Mutating an antibody against an HxlR-type helix-turn-helix protein

A valine followed by two prolines marks a loop on the target, an HTH hxlR-type domain-containing protein. Beside this largely nonpolar loop lies a surface rich in arginine, and the starting antibody Fv is modelled across both.

Target sequence: MPPRDQARRPYGCAVEVTLAVMGGKWKPVILYQLLDGPKRFGELRKTVGGATQRSLTLQLRELEMDGIVHRQVFAEVPPRVEYSLTEYGRTLAPVLDAMKAWGQSFRDRVESTAEAA

Starting antibody: VH: QVQLVQSGAEVKKPGSSVKVSCKASGYNFTSYYINWVRQAPGQGLEYLGIILIKTGEKNYNEKFKGRVTITADKSTSTAYMELSSLRSEDTAVYYCARGAEYEEDQDSLFDVWGQGTMVTVSS VL: DVVMTQSPLSLPVTLGQPASISCRSSQSVVDSDGDTQLYWFQQRPGQSPRRLIYQVSNRASGVPDRFSGSGSGTDFTLKISRVEAEDVGVYYCMQAHGGNLTFGQGTKLEIK

Co-folded model of the target and the binder:
Amino acid sequence: MPPRDQARRPYGCAVEVTLAVMGGKWKPVILYQLLDGPKRFGELRKTVGGATQRSLTLQLRELEMDGIVHRQVFAEVPPRVEYSLTEYGRTLAPVLDAMKAWGQSFRDRVESTAEAA
Amino acid sequence: QVQLVQSGAEVKKPGSSVKVSCKASGYNFTSYYINWVRQAPGQGLEYLGIILIKTGEKNYNEKFKGRVTITADKSTSTAYMELSSLRSEDTAVYYCARGAEYEEDQDSLFDVWGQGTMVTVSS
Amino acid sequence: DVVMTQSPLSLPVTLGQPASISCRSSQSVVDSDGDTQLYWFQQRPGQSPRRLIYQVSNRASGVPDRFSGSGSGTDFTLKISRVEAEDVGVYYCMQAHGGNLTFGQGTKLEIK
Repeated sequence: MPPRDQARRPYGCAVEVTLAVMGGKWKPVILYQLLDGPKRFGELRKTVGGATQRSLTLQLRELEMDGIVHRQVFAEVPPRVEYSLTEYGRTLAPVLDAMKAWGQSFRDRVESTAEAA
Repeated sequence: QVQLVQSGAEVKKPGSSVKVSCKASGYNFTSYYINWVRQAPGQGLEYLGIILIKTGEKNYNEKFKGRVTITADKSTSTAYMELSSLRSEDTAVYYCARGAEYEEDQDSLFDVWGQGTMVTVSS
Repeated sequence: DVVMTQSPLSLPVTLGQPASISCRSSQSVVDSDGDTQLYWFQQRPGQSPRRLIYQVSNRASGVPDRFSGSGSGTDFTLKISRVEAEDVGVYYCMQAHGGNLTFGQGTKLEIK
């Protein structure tokens, strides 16, 4: 069970564990953006454009607490903060790729239906 | 109450060193970095350097590299700035100021300043 | 180094009237994630500097809404919609891009 999700009931299906760690509105999108390398907060804010700054911060802290994302601070002025996937976090890549592939297929189906009408 | 309280005024001779302290209170010292800035009489502001309190990592303005040393003591919540090989042009008020280490807390950059420490260098 | 140039250097203003201070940078102050690292500070007589504006246009906590910042590229402006007696002091712009932090020369605001 993820450290952050302590004191909750035991999970029934393993898919529930996956959802607890990386599910929700923003975490899969954040993680997908990190697949191609480290990103600063401002980069993620712009590419995950529907999330408020506070929401994005909370999501990143949760992913860090669960060992999925690594946060690094550099002594610049102002300090530079970078987020990246941990080694364990990268094991989600097939899951994220599958989510994208299915989403693309569903979107193509919807657009095809709308055009025929 | 968030405060940065600096040590008292100093009079120094050319060639000597000065060490200014900056004691923090009212907040989590290791969650913020400390910057040092100076202001010569009748002049504008000049940046000296930064210390990340959590890691001890430092970065200095190139003009002062080799003469400035910035340190911190977590147990006393105090940051220090030492300037060596003093010259008359180092006469200034020296300030410490804080900011949060997290980039998402951009509104905290230089949000709290110390009261300033006058350092006078004269022969 | 990025040079920050303020104008005017001295600004006498009648109470209740607007004031405007210009700041120009010698090069771009946009960081790698697209944020413009331009700040405004106020220094009242005998006091430490106080942050007014961060990242061009955002008012710091506790700063009255008569203060506003604007600008783009290398040209930035601080405005005070109605000057009050407590606004007397020196105003500085500052850039915080690329690890080199530099201030403008300051603009002294006085009541005439």

Every structure and outcome here is a computed prediction, with no affinity measurement behind it. H: and L: mark the antibody's heavy and light chains, and target residues have no prefix. Numbering runs sequentially along each chain, not by an antibody scheme.

1. What do H:E101R in CDR-H3, L:D35R in CDR-L1 and L:L101F in CDR-L3 do together? Predicted binding is reduced, so the starting antibody remains the parent sequence. There, L:D35 forms a salt bridge with R45, H:E101 grazes R71, and L:L101 rests against V77. The variant cannot be placed reliably. Arginines facing arginines may repel, but the three effects cannot be separated.

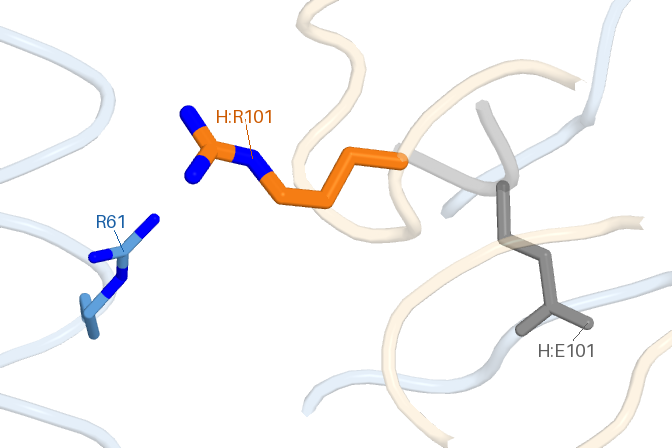
H:E101R is shown with target R61, with the old side chain gray, the new one orange and the target blue. Throughout, dashed lines are the polar contacts of just the one model drawn; the text follows the consensus of the predictions, so the two can differ.

2. How does H:Y33F in CDR-H1 fare alongside H:L52K in CDR-H2? The pair scores below the parent sequence and is dropped. Both original residues lean on P79, and H:L52 also covers V73 and A75. No dependable complex emerges, perhaps because lysine brings a charge to a nonpolar patch, though the lost tyrosine hydroxyl could also matter.

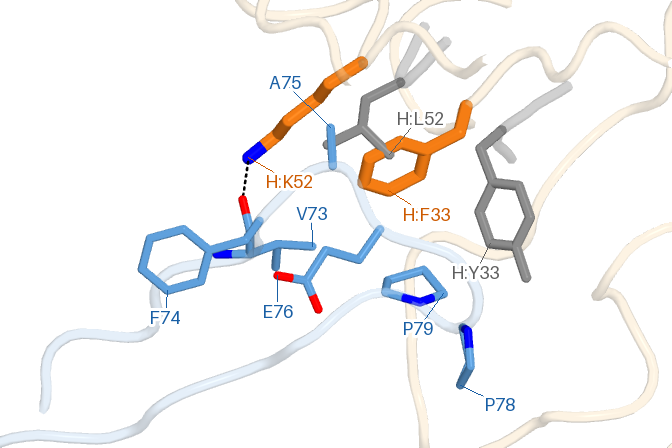
H:Y33F and H:L52K appear with target V73, F74, A75 and P79.

3. What about L:A96R in CDR-L3, alone? It is disfavored by the calculation and discarded. The alanine lies at the edge of V77 and P78, while the variant has no convincing placement. A long, charged side chain probably fits poorly beside these nonpolar residues.

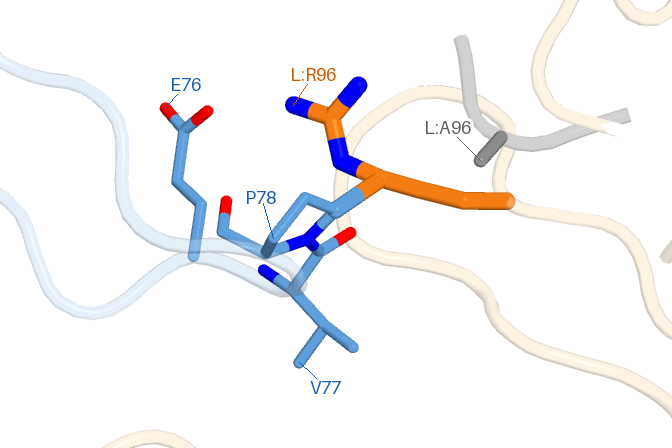
L:A96R is drawn beside target E76, V77 and P78.

4. What follows from H:E57Q in CDR-H2 with H:A100S in CDR-H3? Predicted binding is improved, and both enter the parent sequence. Where glutamate lies against A75, glutamine hydrogen-bonds to the V73 backbone, plausibly because its amide can donate a hydrogen bond and a carboxylate cannot. H:100 has no lasting target contact before or after, so H:Q57 is the likelier contributor, although this step does not isolate it.

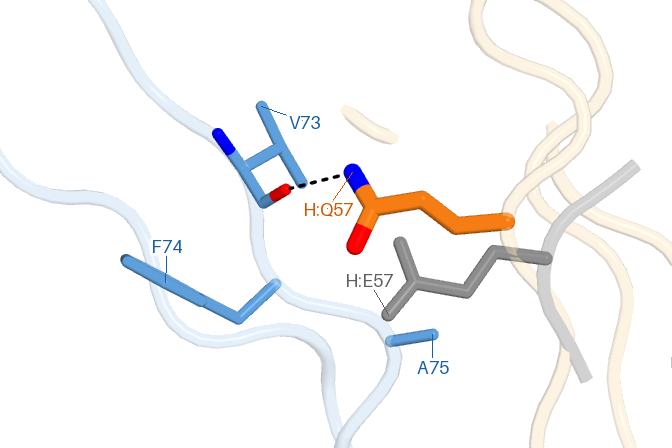
H:E57Q is shown with target V73, F74 and A75.

5. How do H:N59F in CDR-H2 and H:Y102W in CDR-H3 compare with this parent sequence? They score below it and are not kept. Phenylalanine still touches A75 but loses asparagine's hydrogen bond to that residue's backbone. Tryptophan lies against R61 and R71 as tyrosine does, leaving the missing hydrogen bond as the more visible possible cause.

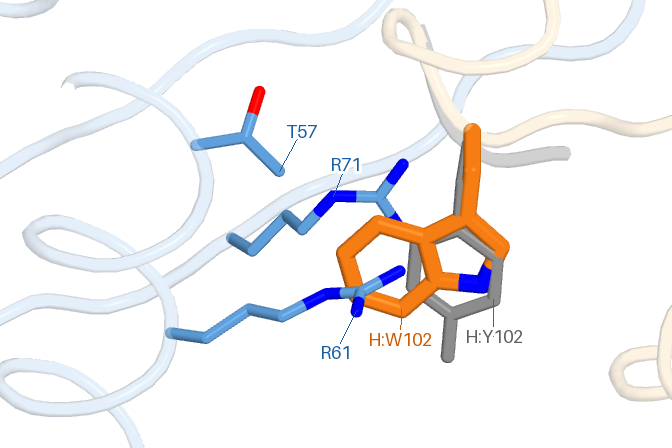
H:Y102W appears with target T57, R61 and R71.

6. What happens when H:Y102H is paired with L:A96F? Predicted binding is greatly reduced, and neither is retained. In the parent sequence, H:Y102 meets R61 and R71, and L:A96 now sits against V77. The variant gives no trustworthy structure. Crowding at L:96 would agree with step 3, but the histidine may share responsibility.

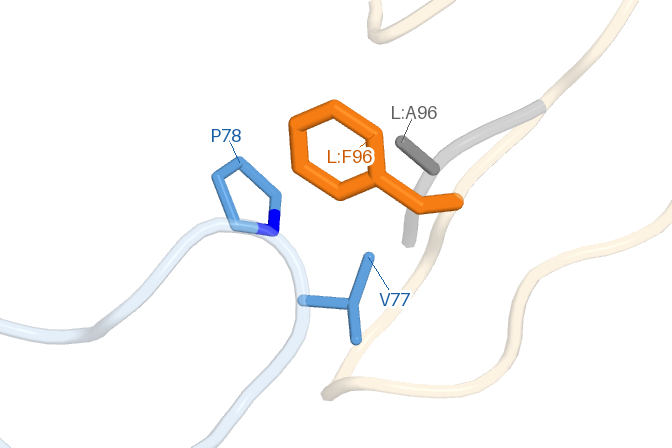
L:A96F, overlaid on the earlier design's pose, is shown with target V77 and P78.

7. And H:Y102N together with L:H97W in CDR-L3? Predicted binding is essentially unchanged, so the parent sequence stays. Asparagine only brushes R61, and H:E104 loses its salt bridge to that arginine. L:97 trades a marginal contact with V77 for one with R40. New contacts elsewhere, including a hydrogen bond from L:D33 to the E43 backbone, may offset the losses.

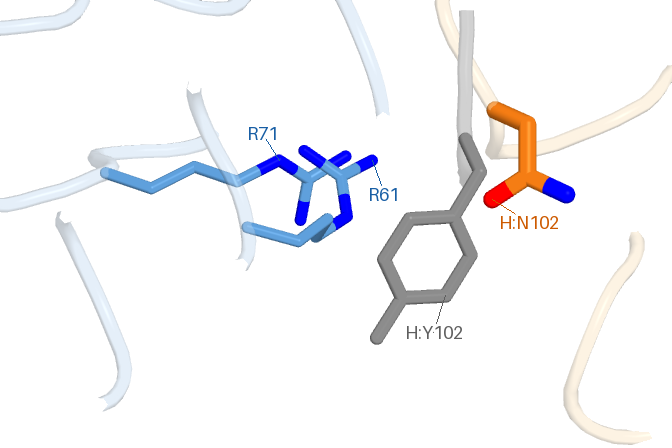
H:Y102N is drawn with target R61 and R71.

8. What is the effect of H:I50P in CDR-H2 plus L:L101F? The combination is computed to be strongly unfavorable and is dropped. H:I50 skirts the loop from A75 to P79 and L:L101 touches V77, but the variant's placement is uncertain. Proline could distort the antibody strand, or phenylalanine, also present in step 1, could crowd V77.

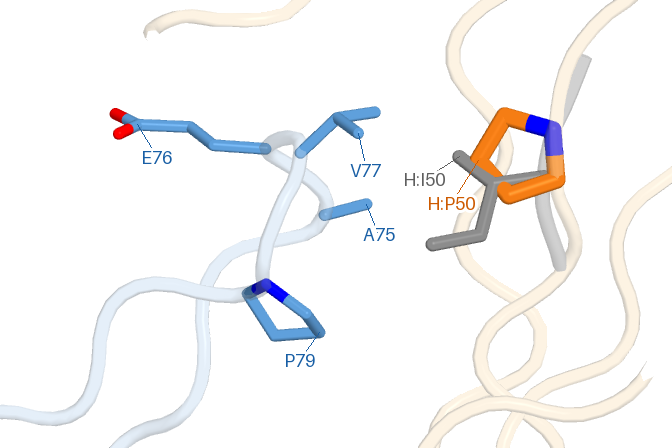
H:I50P, overlaid on the earlier design's pose, appears with target A75, E76, V77 and P79.

9. What does the single mutation L:S32E in CDR-L1 do? It is predicted to boost binding and joins the parent sequence. Serine's hydrogen bond to R40 becomes a salt bridge, with the longer glutamate lying along the arginine, and a backbone hydrogen bond to K46 appears. The gain belongs to this mutation, probably because an acid complements this basic patch.

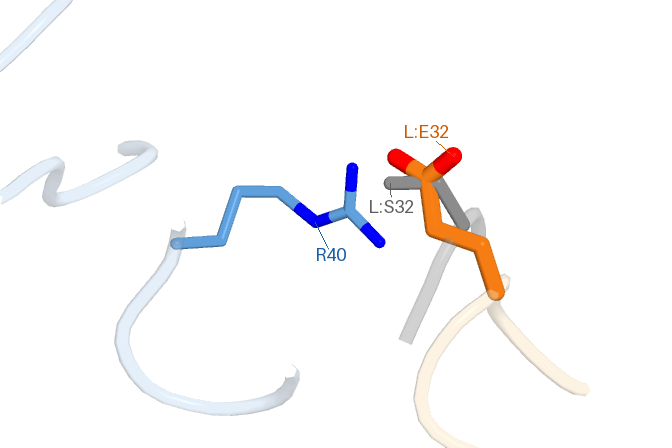
L:S32E is shown with target R40.

10. How does the calculation treat H:E103P in CDR-H3 with L:D35N? It disfavors the pair, leaving the parent sequence intact. H:E103 forms salt bridges with R61 and R71, hydrogen-bonds to Y83 and touches F41 and V81. Proline retains only the F41 contact and a backbone hydrogen bond to Q53. L:35 has no persistent contact in either form, yet L:E32 loses its bond to K46. Removing two acids near a basic surface may be the cost.

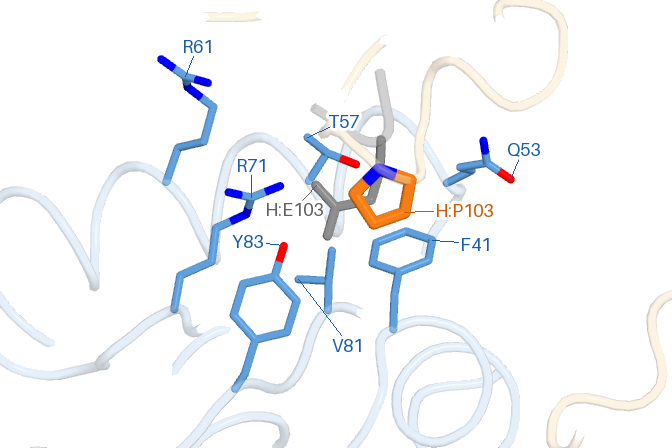
H:E103P appears among target F41, Q53, R61, R71, V81 and Y83.

11. What comes of H:Y33K alone? It scores far below the parent sequence and is discarded. Tyrosine rests on P79, and with lysine no reliable complex is found. Aromatic rings commonly stack well on proline, and a flexible, charged chain is probably a poor substitute.

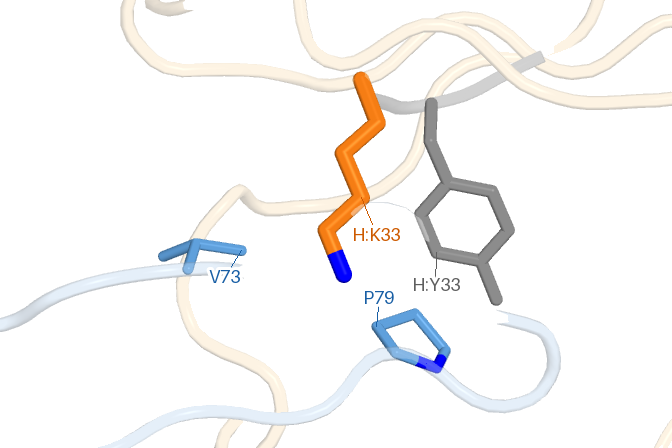
H:Y33K is drawn with target V73 and P79.

12. And H:Y33L at the same position? It is predicted to diminish binding sharply, so tyrosine stays. Leucine still touches P79. H:E101 gains a salt bridge to R71, while H:E103 loses one to R61 and L:E32 loses its bond to K46. These shifts do not clearly explain so large a drop, but nonpolar character alone appears insufficient at H:33.

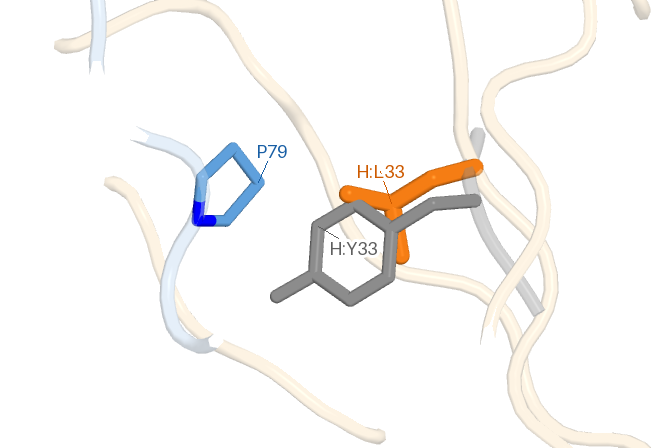
H:Y33L is shown with target P79.

13. What do H:E103K and L:D33K, in CDR-H3 and CDR-L1, produce? The pair is heavily disfavored by the calculation and is not kept. In the parent sequence, H:E103 pairs with R61 and R71, and L:D33 with R40. The variant cannot be positioned with confidence, consistent with charge repulsion at either or both sites.

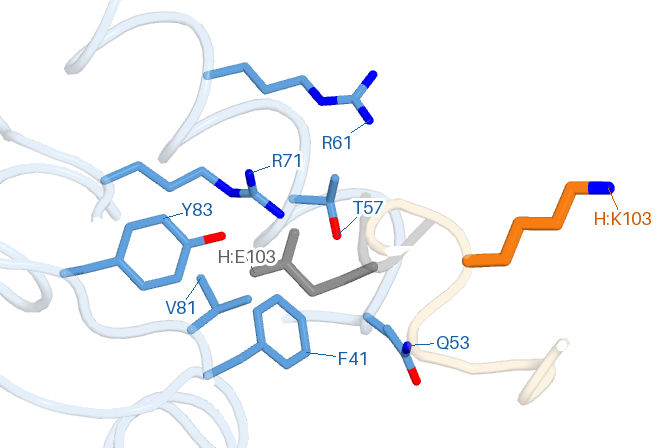
H:E103K appears with target F41, Q53, R61, R71, V81 and Y83.

14. How does H:E103P fare with H:K58T in CDR-H2 and L:L101A? This trio is favored by the calculation and enters the parent sequence. Proline gives up glutamate's polar contacts and rests on V81. Neighboring H:E104 picks up F41 but loses its salt bridge to R61, and H:Q57 settles against F74 and A75. H:58 only grazes A75 in either form, and alanine at L:101 largely withdraws from V77.

Since H:E103P also appears in step 10, its companions seem to matter. Here L:D35 is preserved, a positive charge is removed and V77 may have more room, but no single mutation can take the credit.

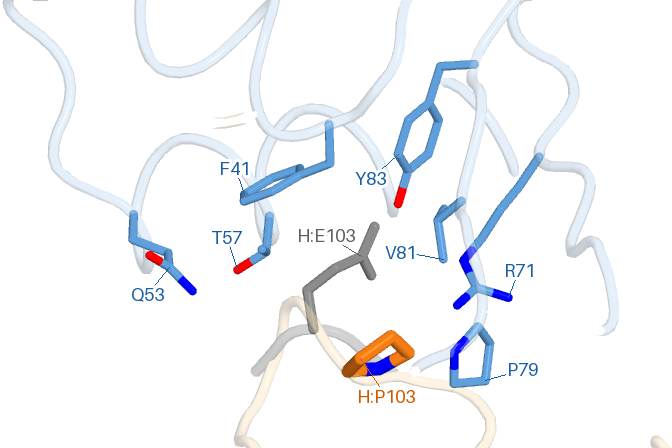
H:E103P is drawn with target F41, R71, P79, V81 and Y83.

15. What about H:D105S in CDR-H3? Predicted binding is reduced, and aspartate stays. It only brushes T57, and serine makes no stable contact. However, H:E104 loses its links to Q53, R71 and V81 while regaining R61. The aspartate may therefore act indirectly, through loop shape or overall charge.

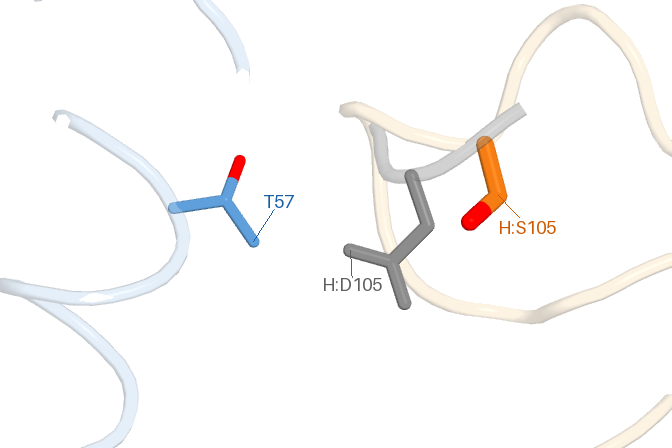
H:D105S is shown with target T57.

16. What does L:G34D in CDR-L1 change? It scores about level with the parent sequence and is not adopted. Glycine scarcely reaches K46, whereas aspartate forms a salt bridge with it, and L:D33 gains a hydrogen bond to the G42 backbone. The cost of shedding water or replacing a flexible glycine may cancel these gains.

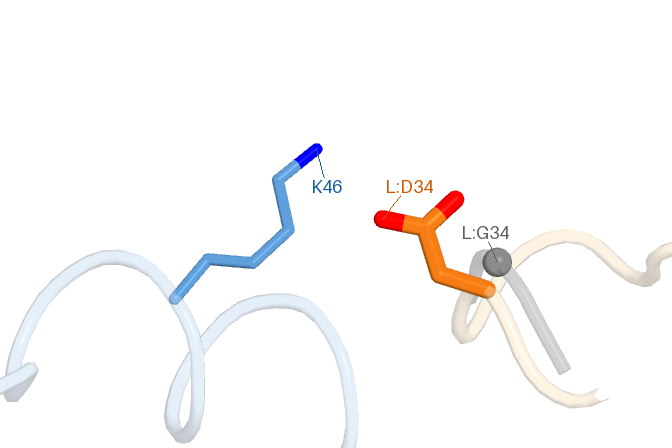
L:G34D appears with target K46.

17. How does L:G99M in CDR-L3 fare? Predicted binding is about unchanged, and glycine remains. Both residues make only glancing contact with V77, so the added side chain seems to find little surface to cover.

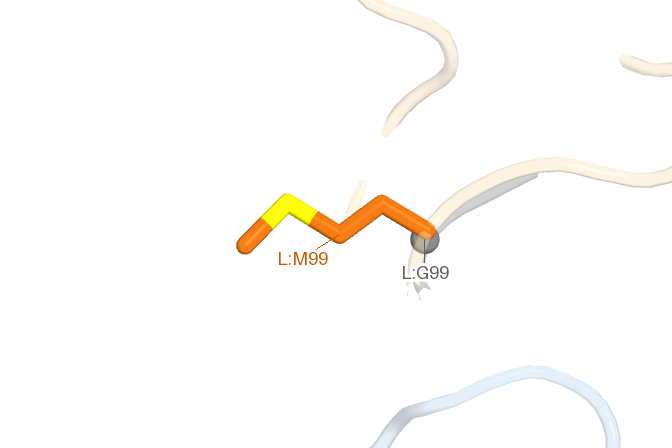
L:G99M is shown with no target residue near enough to draw.

The best design is the one from step 14, carrying H:E57Q, H:K58T, H:A100S, H:E103P, L:S32E and L:L101A. It scores far above the starting antibody, and its interface is predicted with confidence.

Final antibody: VH: QVQLVQSGAEVKKPGSSVKVSCKASGYNFTSYYINWVRQAPGQGLEYLGIILIKTGQTNYNEKFKGRVTITADKSTSTAYMELSSLRSEDTAVYYCARGSEYPEDQDSLFDVWGQGTMVTVSS VL: DVVMTQSPLSLPVTLGQPASISCRSSQSVVDEDGDTQLYWFQQRPGQSPRRLIYQVSNRASGVPDRFSGSGSGTDFTLKISRVEAEDVGVYYCMQAHGGNATFGQGTKLEIK

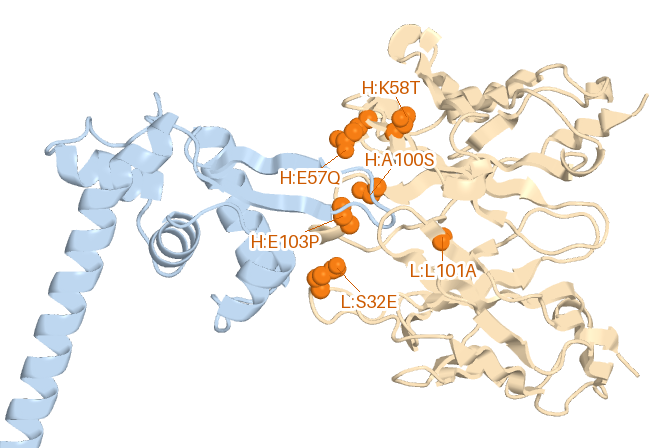
The final complex shows the target in pale blue and the antibody in pale orange, with side chains that differ from the start as orange spheres.

What does this target want from a binder? Along the stretch from V73 to P79, the predictions favor a close nonpolar fit with hydrogen bonds to the backbone. Tyrosine at H:33 covers P79, H:I50 and H:L52 meet A75, and the amides H:Q57 and H:N59 bond to the target's main chain. V77 sits among H:Y47, H:L109 and the small L:A96, with its backbone held by L:H97 and L:G98.

On the basic surface, they favor acids: L:E32 and L:D33 at R40, L:D35 at R45, and H:E104 at R71, with H:D105 retained beside it. H:103 can be proline in a suitable setting, and an extra salt bridge to K46 brings no clear predicted gain. The predictions argue against lysine or leucine at H:33 and bulk at L:96. With less certainty, because the mutations come in groups, they also disfavor turning interface acids into bases, proline at H:50, lysine at H:52, and phenylalanine at H:59 or L:101.